# Mutating a minibinder against GreA

The starting minibinder covered a largely hydrophobic surface on transcription elongation factor GreA from Candidatus Uhrbacteria: a short helix and its flanking loops, bordered by lysines. All structures and changes in binding described here were predicted rather than measured.

Target sequence: MRVPIRRSEILNSTTKTSDDFLSSAALQRYKSELENLVKIKRPEAVKEVQRTAEMGDFSENAAYQMAKGRLRGINSRITSLEEKIKRAVIIKPGVAGKVSIGSIVTVEVGGRQKIFEILGSQESDPLRGKVSYLSPLGVLLIGAVEGDVVKVKTKGGEVEYKILAIE

Starting binder, 63 residues with three helices: MNEPEKEMEELLKRLKRLVREMTEEQMARFNETGNDLAAPLDEFDDEDAELILRFMREMQQQQ

Here is the predicted structure of the unmutated complex.
Amino acid sequence: MRVPIRRSEILNSTTKTSDDFLSSAALQRYKSELENLVKIKRPEAVKEVQRTAEMGDFSENAAYQMAKGRLRGINSRITSLEEKIKRAVIIKPGVAGKVSIGSIVTVEVGGRQKIFEILGSQESDPLRGKVSYLSPLGVLLIGAVEGDVVKVKTKGGEVEYKILAIE
Amino acid sequence: MNEPEKEMEELLKRLKRLVREMTEEQMARFNETGNDLAAPLDEFDDEDAELILRFMREMQQQQ
Repeated sequence: MRVPIRRSEILNSTTKTSDDFLSSAALQRYKSELENLVKIKRPEAVKEVQRTAEMGDFSENAAYQMAKGRLRGINSRITSLEEKIKRAVIIKPGVAGKVSIGSIVTVEVGGRQKIFEILGSQESDPLRGKVSYLSPLGVLLIGAVEGDVVKVKTKGGEVEYKILAIE
Repeated sequence: MNEPEKEMEELLKRLKRLVREMTEEQMARFNETGNDLAAPLDEFDDEDAELILRFMREMQQQQ
């Protein structure tokens, strides 16, 4: 009796990489590419495998082998994109994903990404990414969801923090 | 049934309004010192101080 082979899945216990922190725009581009591959590119590649299989002996047909190689490449890209999208979804909690005490918040500000940890203590060190829940920035961040823009006054005018991810 | 959640949402909304109504100079003092709203609590009027204190109590109960 054979044990069924299952595709391994990396659980949340693995170390996260910088590739897991996607902007909303980048995530949408991955989803659009995945849809194009699944709905357009893969069916076209399957038809080509079928067409080349009708040309002769499968094992000796160079066009058939090339068609299979292309389909294999498409399937590999689909798997890679599915894993990237799934890991991004796992990092962003579902509908209840709001900034709270203990959250790690990734923002875009001034064209750069920054990471804040929301502290339940009064100790705040924004240079080290520690933001008290009761600081002006922390207050404005509490309750925000991914995609929100939080505006903060400074001496130079307003600075916009776009919420990219909440952990 | 959801009354505590509605009270927290309204409390947070009022507190965010307080922060948004601060002048650029008031905000700059917090940014430069790293202080939170509790540090200058004696400088707020009684209504705003009560709002801040209520928020602190509610958030600390959530741990």

Each step mutated the baseline, meaning the best binder so far.

## 1. Lys16Ala + Met27Arg

In the Lys16Ala + Met27Arg variant, predicted recognition was far poorer than in the starting design. Binder Lys16 had lain against target Val139 and Leu140 and hydrogen-bonded to the Ile142 backbone, while binder Met27 had covered target Pro136 and Lys153. No reliable complex emerged, and neither mutation could be blamed separately.

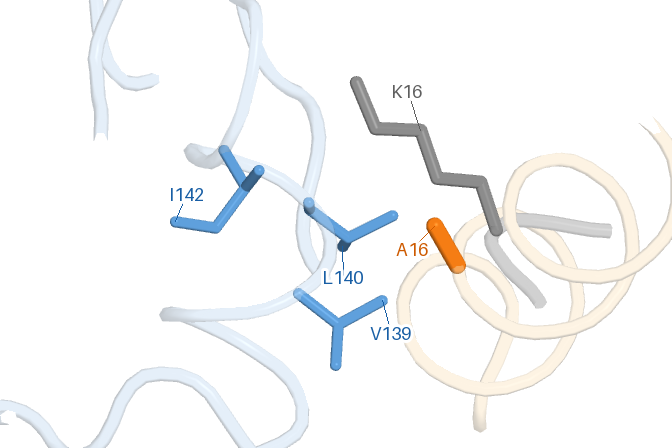
Lys16Ala near target Val139, Leu140 and Ile142, with the old side chain gray, the new one orange and target residues blue. Only one of the repeated predictions is pictured each time, with dashes for its possible hydrogen bonds; the text goes by what most predictions agree on, which may be fewer bonds.

## 2. Leu15Ile

The Leu15Ile form was predicted to perform better and became the baseline. Both side chains touched target Val139 from helix 1, so the branching of isoleucine may simply have fitted better. Elsewhere, binder Gln63 reached target Ile101, and binder Met27 left target Lys153.

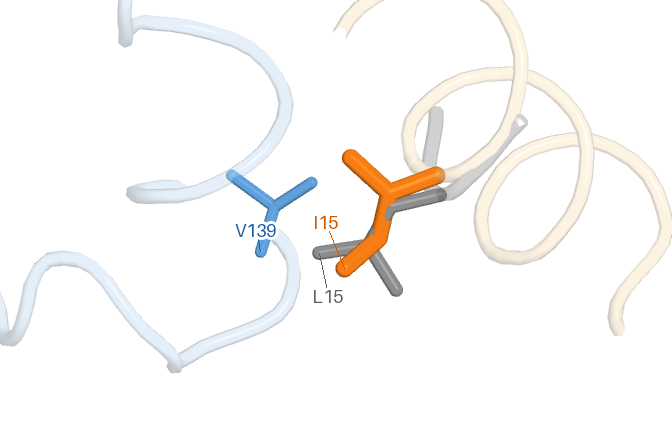
Leu15Ile beside target Val139.

## 3. Met27Tyr

Met27Tyr in helix 2 disfavored modelled binding. Tyrosine kept methionine's contact with target Pro136 and added Lys153, but binder Leu37 stopped packing against target Leu134. The rigid ring may have been harder to accommodate than a flexible chain.

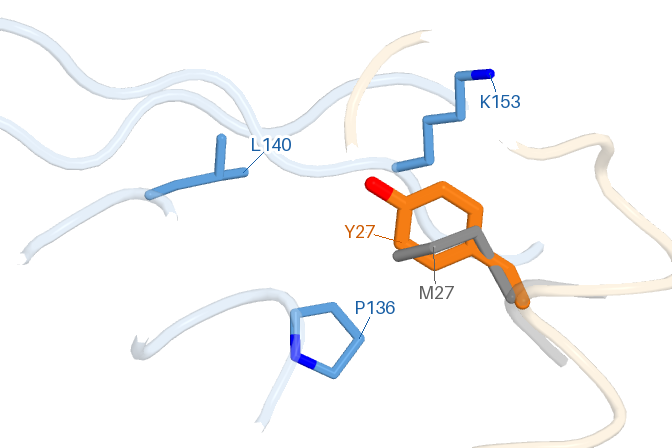
Met27Tyr with target Pro136, Leu140 and Lys153.

## 4. Val19Tyr

After Val19Tyr, the binder was expected to bind far more loosely. This helix 1 valine had nestled against target Pro136, Val139 and Leu140. The variant could not be placed with confidence, suggesting too little room for an aromatic ring.

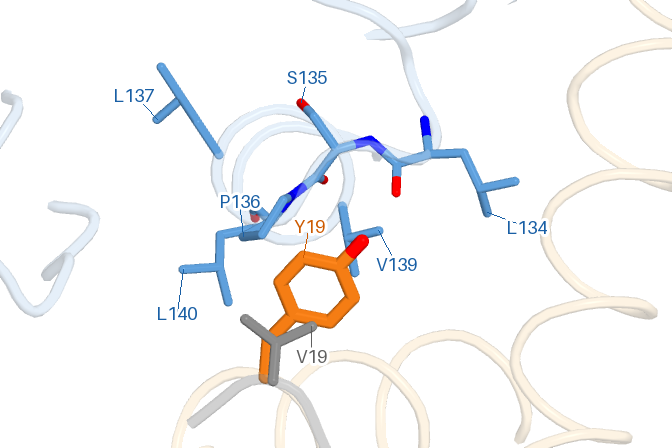
Val19Tyr near target Pro136, Val139 and Leu140.

## 5. Asn31Tyr + Leu41Arg

The Asn31Tyr + Leu41Arg change badly hurt predicted binding. Binder Asn31 had only grazed target Lys153, and binder Leu41 had no consistent target partner. Those sparse contacts did not explain why the variant lacked a dependable binding mode.

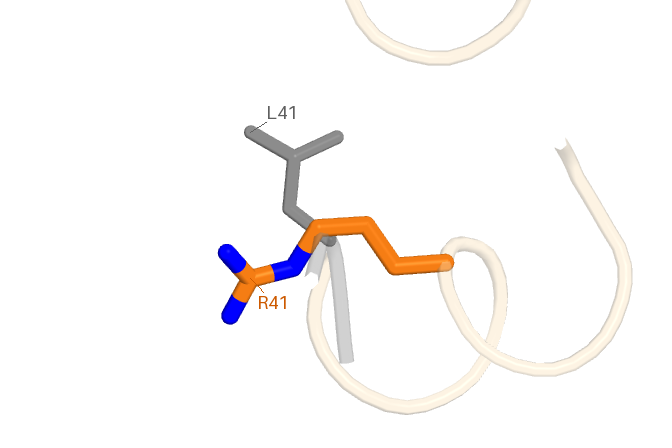
Leu41Arg, with no target residue near enough to be drawn.

## 6. Arg20Gln

In the Arg20Gln variant, computed recognition roughly equalled that of the baseline, which was retained. Glutamine preserved both the helix 1 packing against target Leu140 and the backbone hydrogen bond to target Lys153. Neither apparently required arginine's charge. Binder Glu24 also gained contact with target Thr154.

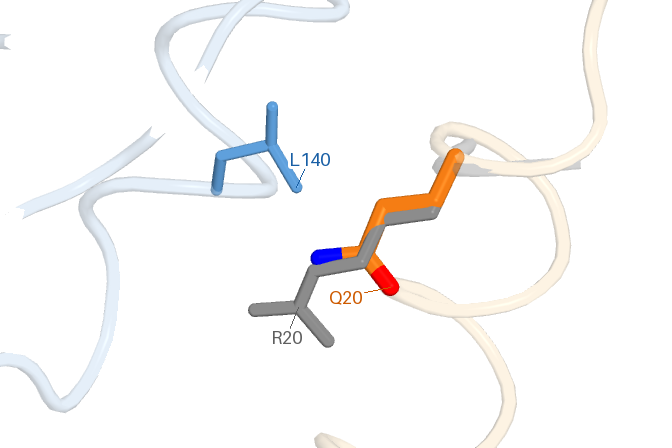
Arg20Gln beside target Leu140.

## 7. Asn35His + Leu37Asn

The Asn35His + Leu37Asn form performed worse in the prediction. In the binder's loop, Leu37 had held target Leu134 through packing and a backbone-to-backbone hydrogen bond, whereas Asn37 merely brushed target Ser18. Position 35 traded a marginal contact with target Pro136 for equally faint ones with Ser121 and Gln122. The binder shifted, plausibly from losing its Leu37 anchor, though the mutations were not tested separately.

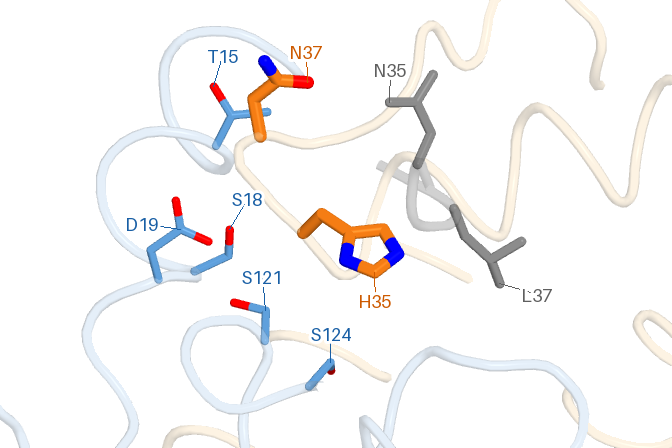
Asn35His + Leu37Asn near target Ser18, Asp19 and Ser121.

## 8. Arg20Tyr

Arg20Tyr disfavored predicted binding. Tyrosine kept the backbone hydrogen bond to target Lys153, leaned on that lysine and hydrogen-bonded to target Glu158. However, it left target Leu140, and binder Met22 lost its own backbone bond to Lys153. Since the neutral glutamine variant had preserved both, these losses probably mattered.

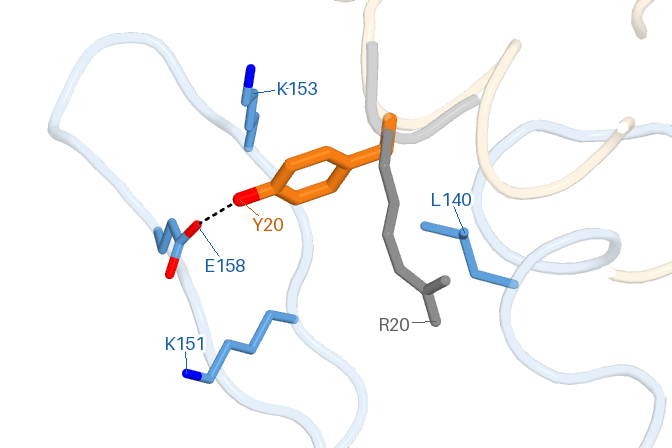
Arg20Tyr with target Leu140, Lys153 and Glu158.

## 9. Leu12Tyr

After Leu12Tyr, looser binding was predicted. Tyrosine retained the helix 1 contact with target Ile142 and extended to Gly143, while binder Phe55 also reached Ile142. The added contacts did not account for the decline.

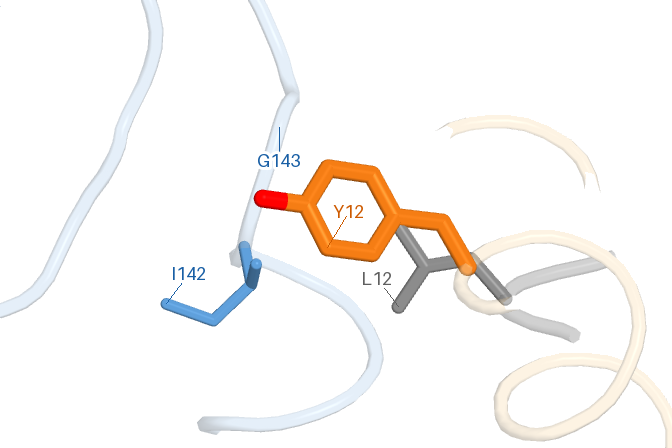
Leu12Tyr beside target Ile142 and Gly143.

## 10. Ala28Leu

The Ala28Leu change hurt computed binding. Both residues met target Lys155 from helix 2. A larger hydrophobic group may have had little to bury itself against beside that charged, flexible side chain.

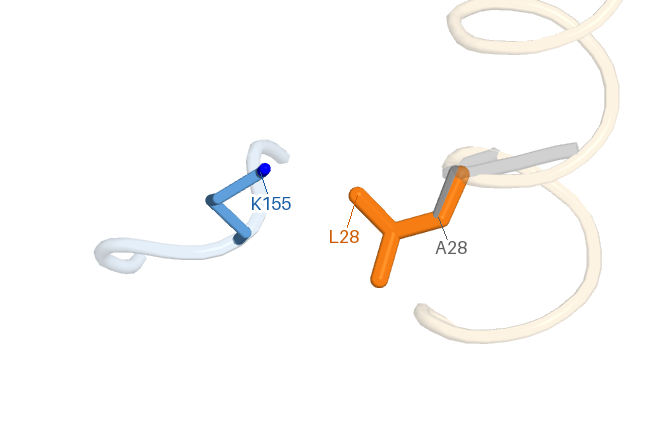
Ala28Leu beside target Lys155.

## 11. Asp36Thr + Leu53Glu

In the Asp36Thr + Leu53Glu variant, predicted recognition improved, and both mutations entered the baseline. In the binder's loop, Thr36 kept aspartate's contact with target Leu134 and added Gln122. Position 53, in helix 3, had no lasting target contact before or after. Binder Gln60 gained a hydrogen bond to target Tyr133, while binder Leu37 lost its packing against Leu134. Either mutation, or both, could have supplied the benefit.

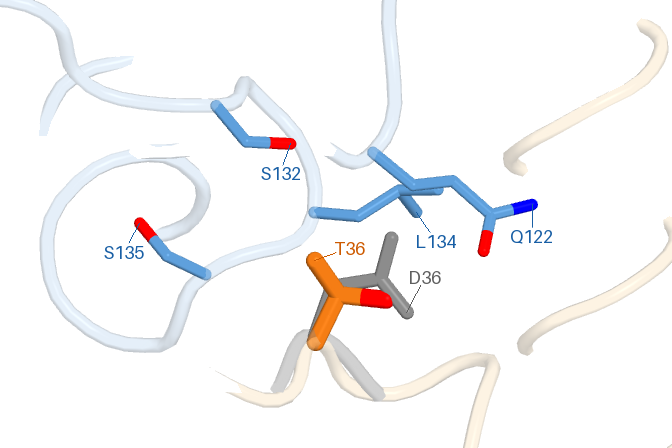
Asp36Thr with target Gln122, Ser132, Leu134 and Ser135.

## 12. Ile15Trp

The Ile15Trp form was predicted to perform far worse than the baseline. Isoleucine had rested on target Val139, and tryptophan yielded no trustworthy complex. A site that accepted leucine and isoleucine was probably too tight for an indole ring.

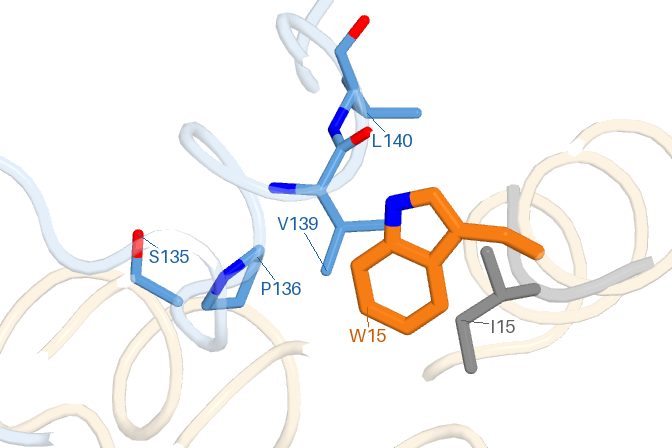
Ile15Trp near target Pro136, Val139 and Leu140.

## 13. Pro40Met

Pro40Met in the binder's loop favored modelled binding and was carried forward. Neither residue steadily touched the target, but the binder repositioned: its Ala38, Met56 and Met59 met target Thr17, Asp19 and Phe21, respectively. In exchange, binder Thr36 left target Gln122, Met59 left target Ile142, and Gln60 lost its bond to target Tyr133. Removing proline's backbone constraint may have let the loop settle differently.

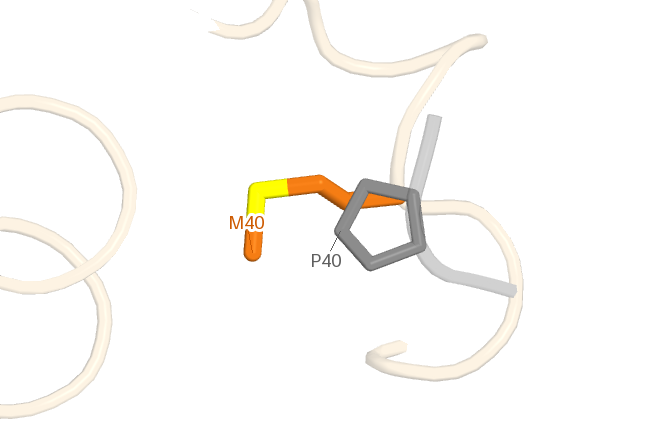
Pro40Met, with no target residue close enough to be shown.

## 14. Met27Tyr

After Met27Tyr on this newer baseline, the binder was expected to bind much more loosely. Tyrosine gave up methionine's contact with target Pro136, instead lying against target Lys153 and hydrogen-bonding to its backbone. The binder shifted and lost the new contacts with target Thr17, Asp19 and Phe21, which may explain the heavier penalty than in step 3.

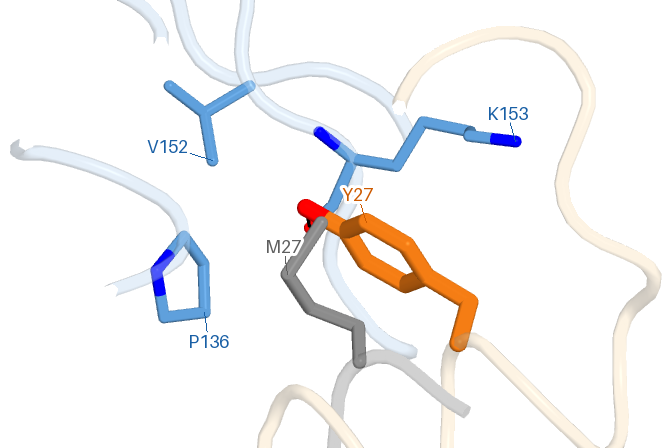
Met27Tyr with target Pro136, Val152 and Lys153.

## 15. Thr36Tyr + Glu53Met

The Thr36Tyr + Glu53Met change severely hurt predicted binding. Where threonine had touched target Leu134, tyrosine also spread over Glu123, Ser132, Ser135 and Pro136 and formed a backbone hydrogen bond with Gln122. Binder position 53 stayed out of the interface. The binder moved and shed the three contacts gained in step 13, a loss that may have outweighed the richer local packing.

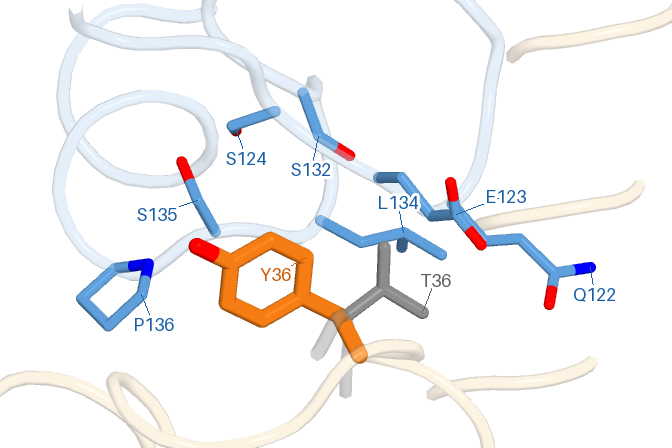
Thr36Tyr among target Gln122, Glu123, Ser132, Leu134, Ser135 and Pro136.

## 16. Met56Tyr

In the Met56Tyr variant, computed recognition was far poorer. This helix 3 position kept target Leu134 but exchanged target Asp19 for target Leu11. Binder Ala38, Met59 and Gln60 also parted from target Thr17, Phe21 and Asp19, respectively. The ring may have displaced this N-terminal stretch of the target.

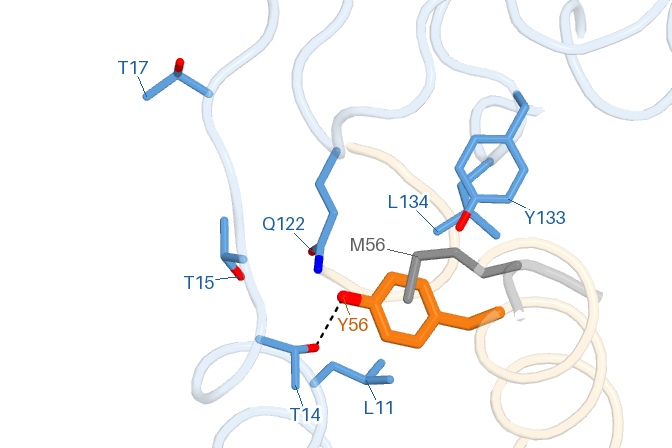
Met56Tyr with target Leu11, Thr17, Tyr133 and Leu134.

## 17. Glu24Gly

The Glu24Gly form was predicted to perform worse. Glutamate had only skimmed target Thr154 and Lys155, and glycine was similarly peripheral, yet the three contacts from step 13 disappeared. Glycine might have loosened helix 2, although the local contacts offered no explanation.

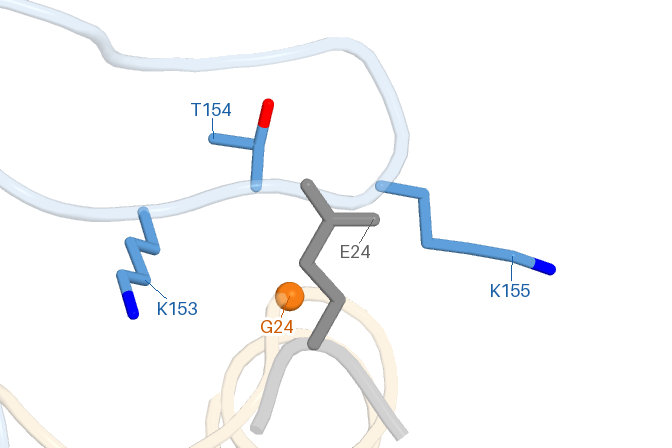
Glu24Gly near target Lys153, Thr154 and Lys155.

## 18. Glu24Gln

Glu24Gln disfavored modelled binding. Glutamine hydrogen-bonded to the backbone of target Thr154 and Lys155, and binder Glu32 formed a salt bridge with that lysine, but the step 13 contacts vanished again. Since glycine and glutamine both removed a negative charge, glutamate may have offered longer-range attraction to the target's lysines.

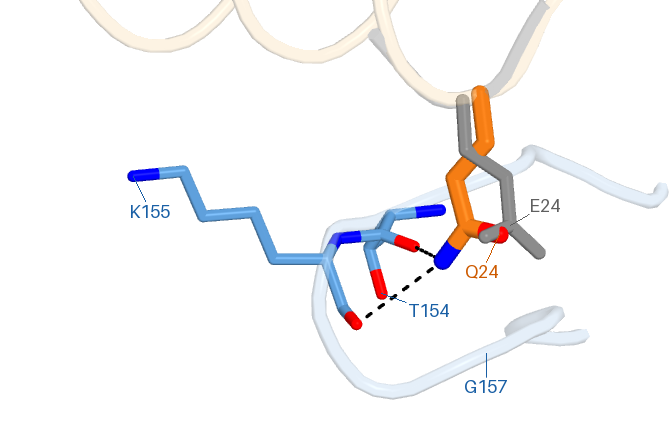
Glu24Gln with target Thr154, Lys155 and Gly157.

## 19. Val19Pro

After Val19Pro, far looser binding was predicted. Valine's fit against target Pro136, Val139 and Leu140 gave way to a complex that could not be modelled reliably. Proline lacks a backbone amide hydrogen and probably disturbed helix 1 where it met the target.

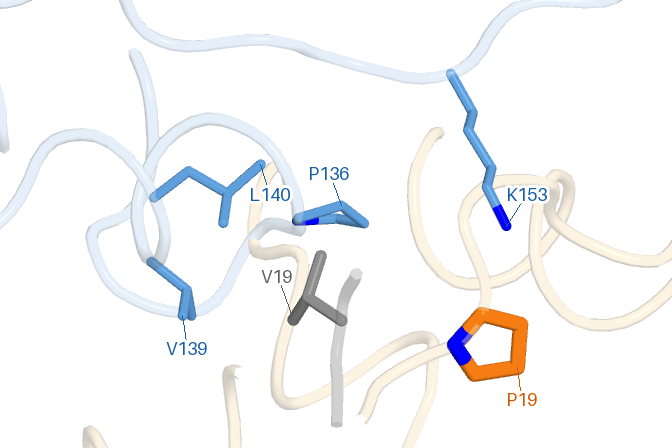
Val19Pro near target Pro136, Val139, Leu140 and Lys153.

## The final design and what the target favors

The best design came from step 13 and carried Leu15Ile + Asp36Thr + Pro40Met + Leu53Glu. It was predicted to bind far better than the start, with a confidently modelled interface.

Final sequence: MNEPEKEMEELLKRIKRLVREMTEEQMARFNETGNTLAAMLDEFDDEDAELIERFMREMQQQQ

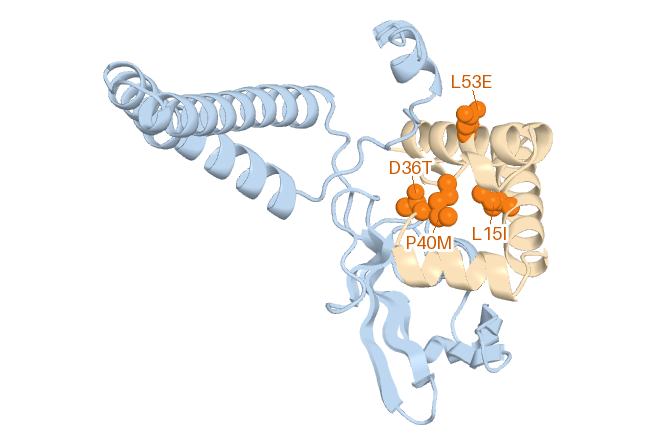
The final complex, with the target pale blue, the binder pale orange and the mutated side chains as orange spheres.

The predictions favored compact aliphatic residues, binder Leu12, Ile15 and Val19, against the target's Pro136, Val139, Leu140 and Ile142 patch. Long polar side chains flanked them: Lys16 and either arginine or glutamine at position 20. In helix 2, flexible Met27 joined Phe30 over target Pro136, while acidic Glu24 and small Ala28 were preferred near the target's lysines.

In the binder's loop, Thr36 and the Leu37 backbone held target Leu134, and methionine outperformed proline at position 40. Hydrophobic Phe55, Met56 and Met59 in helix 3 covered target Tyr133 and Leu134. Binder Ala38, Met56, Met59, Gln60 and Gln63 engaged the target loop from Thr17 to Phe21, and every later variant that lost contacts there fared worse.

The predictions argued against aromatic replacements at binder positions 12, 15, 19, 20, 27 and 56, and against proline at 19. They favored preserving the fit across the whole surface over adding contacts at a single position.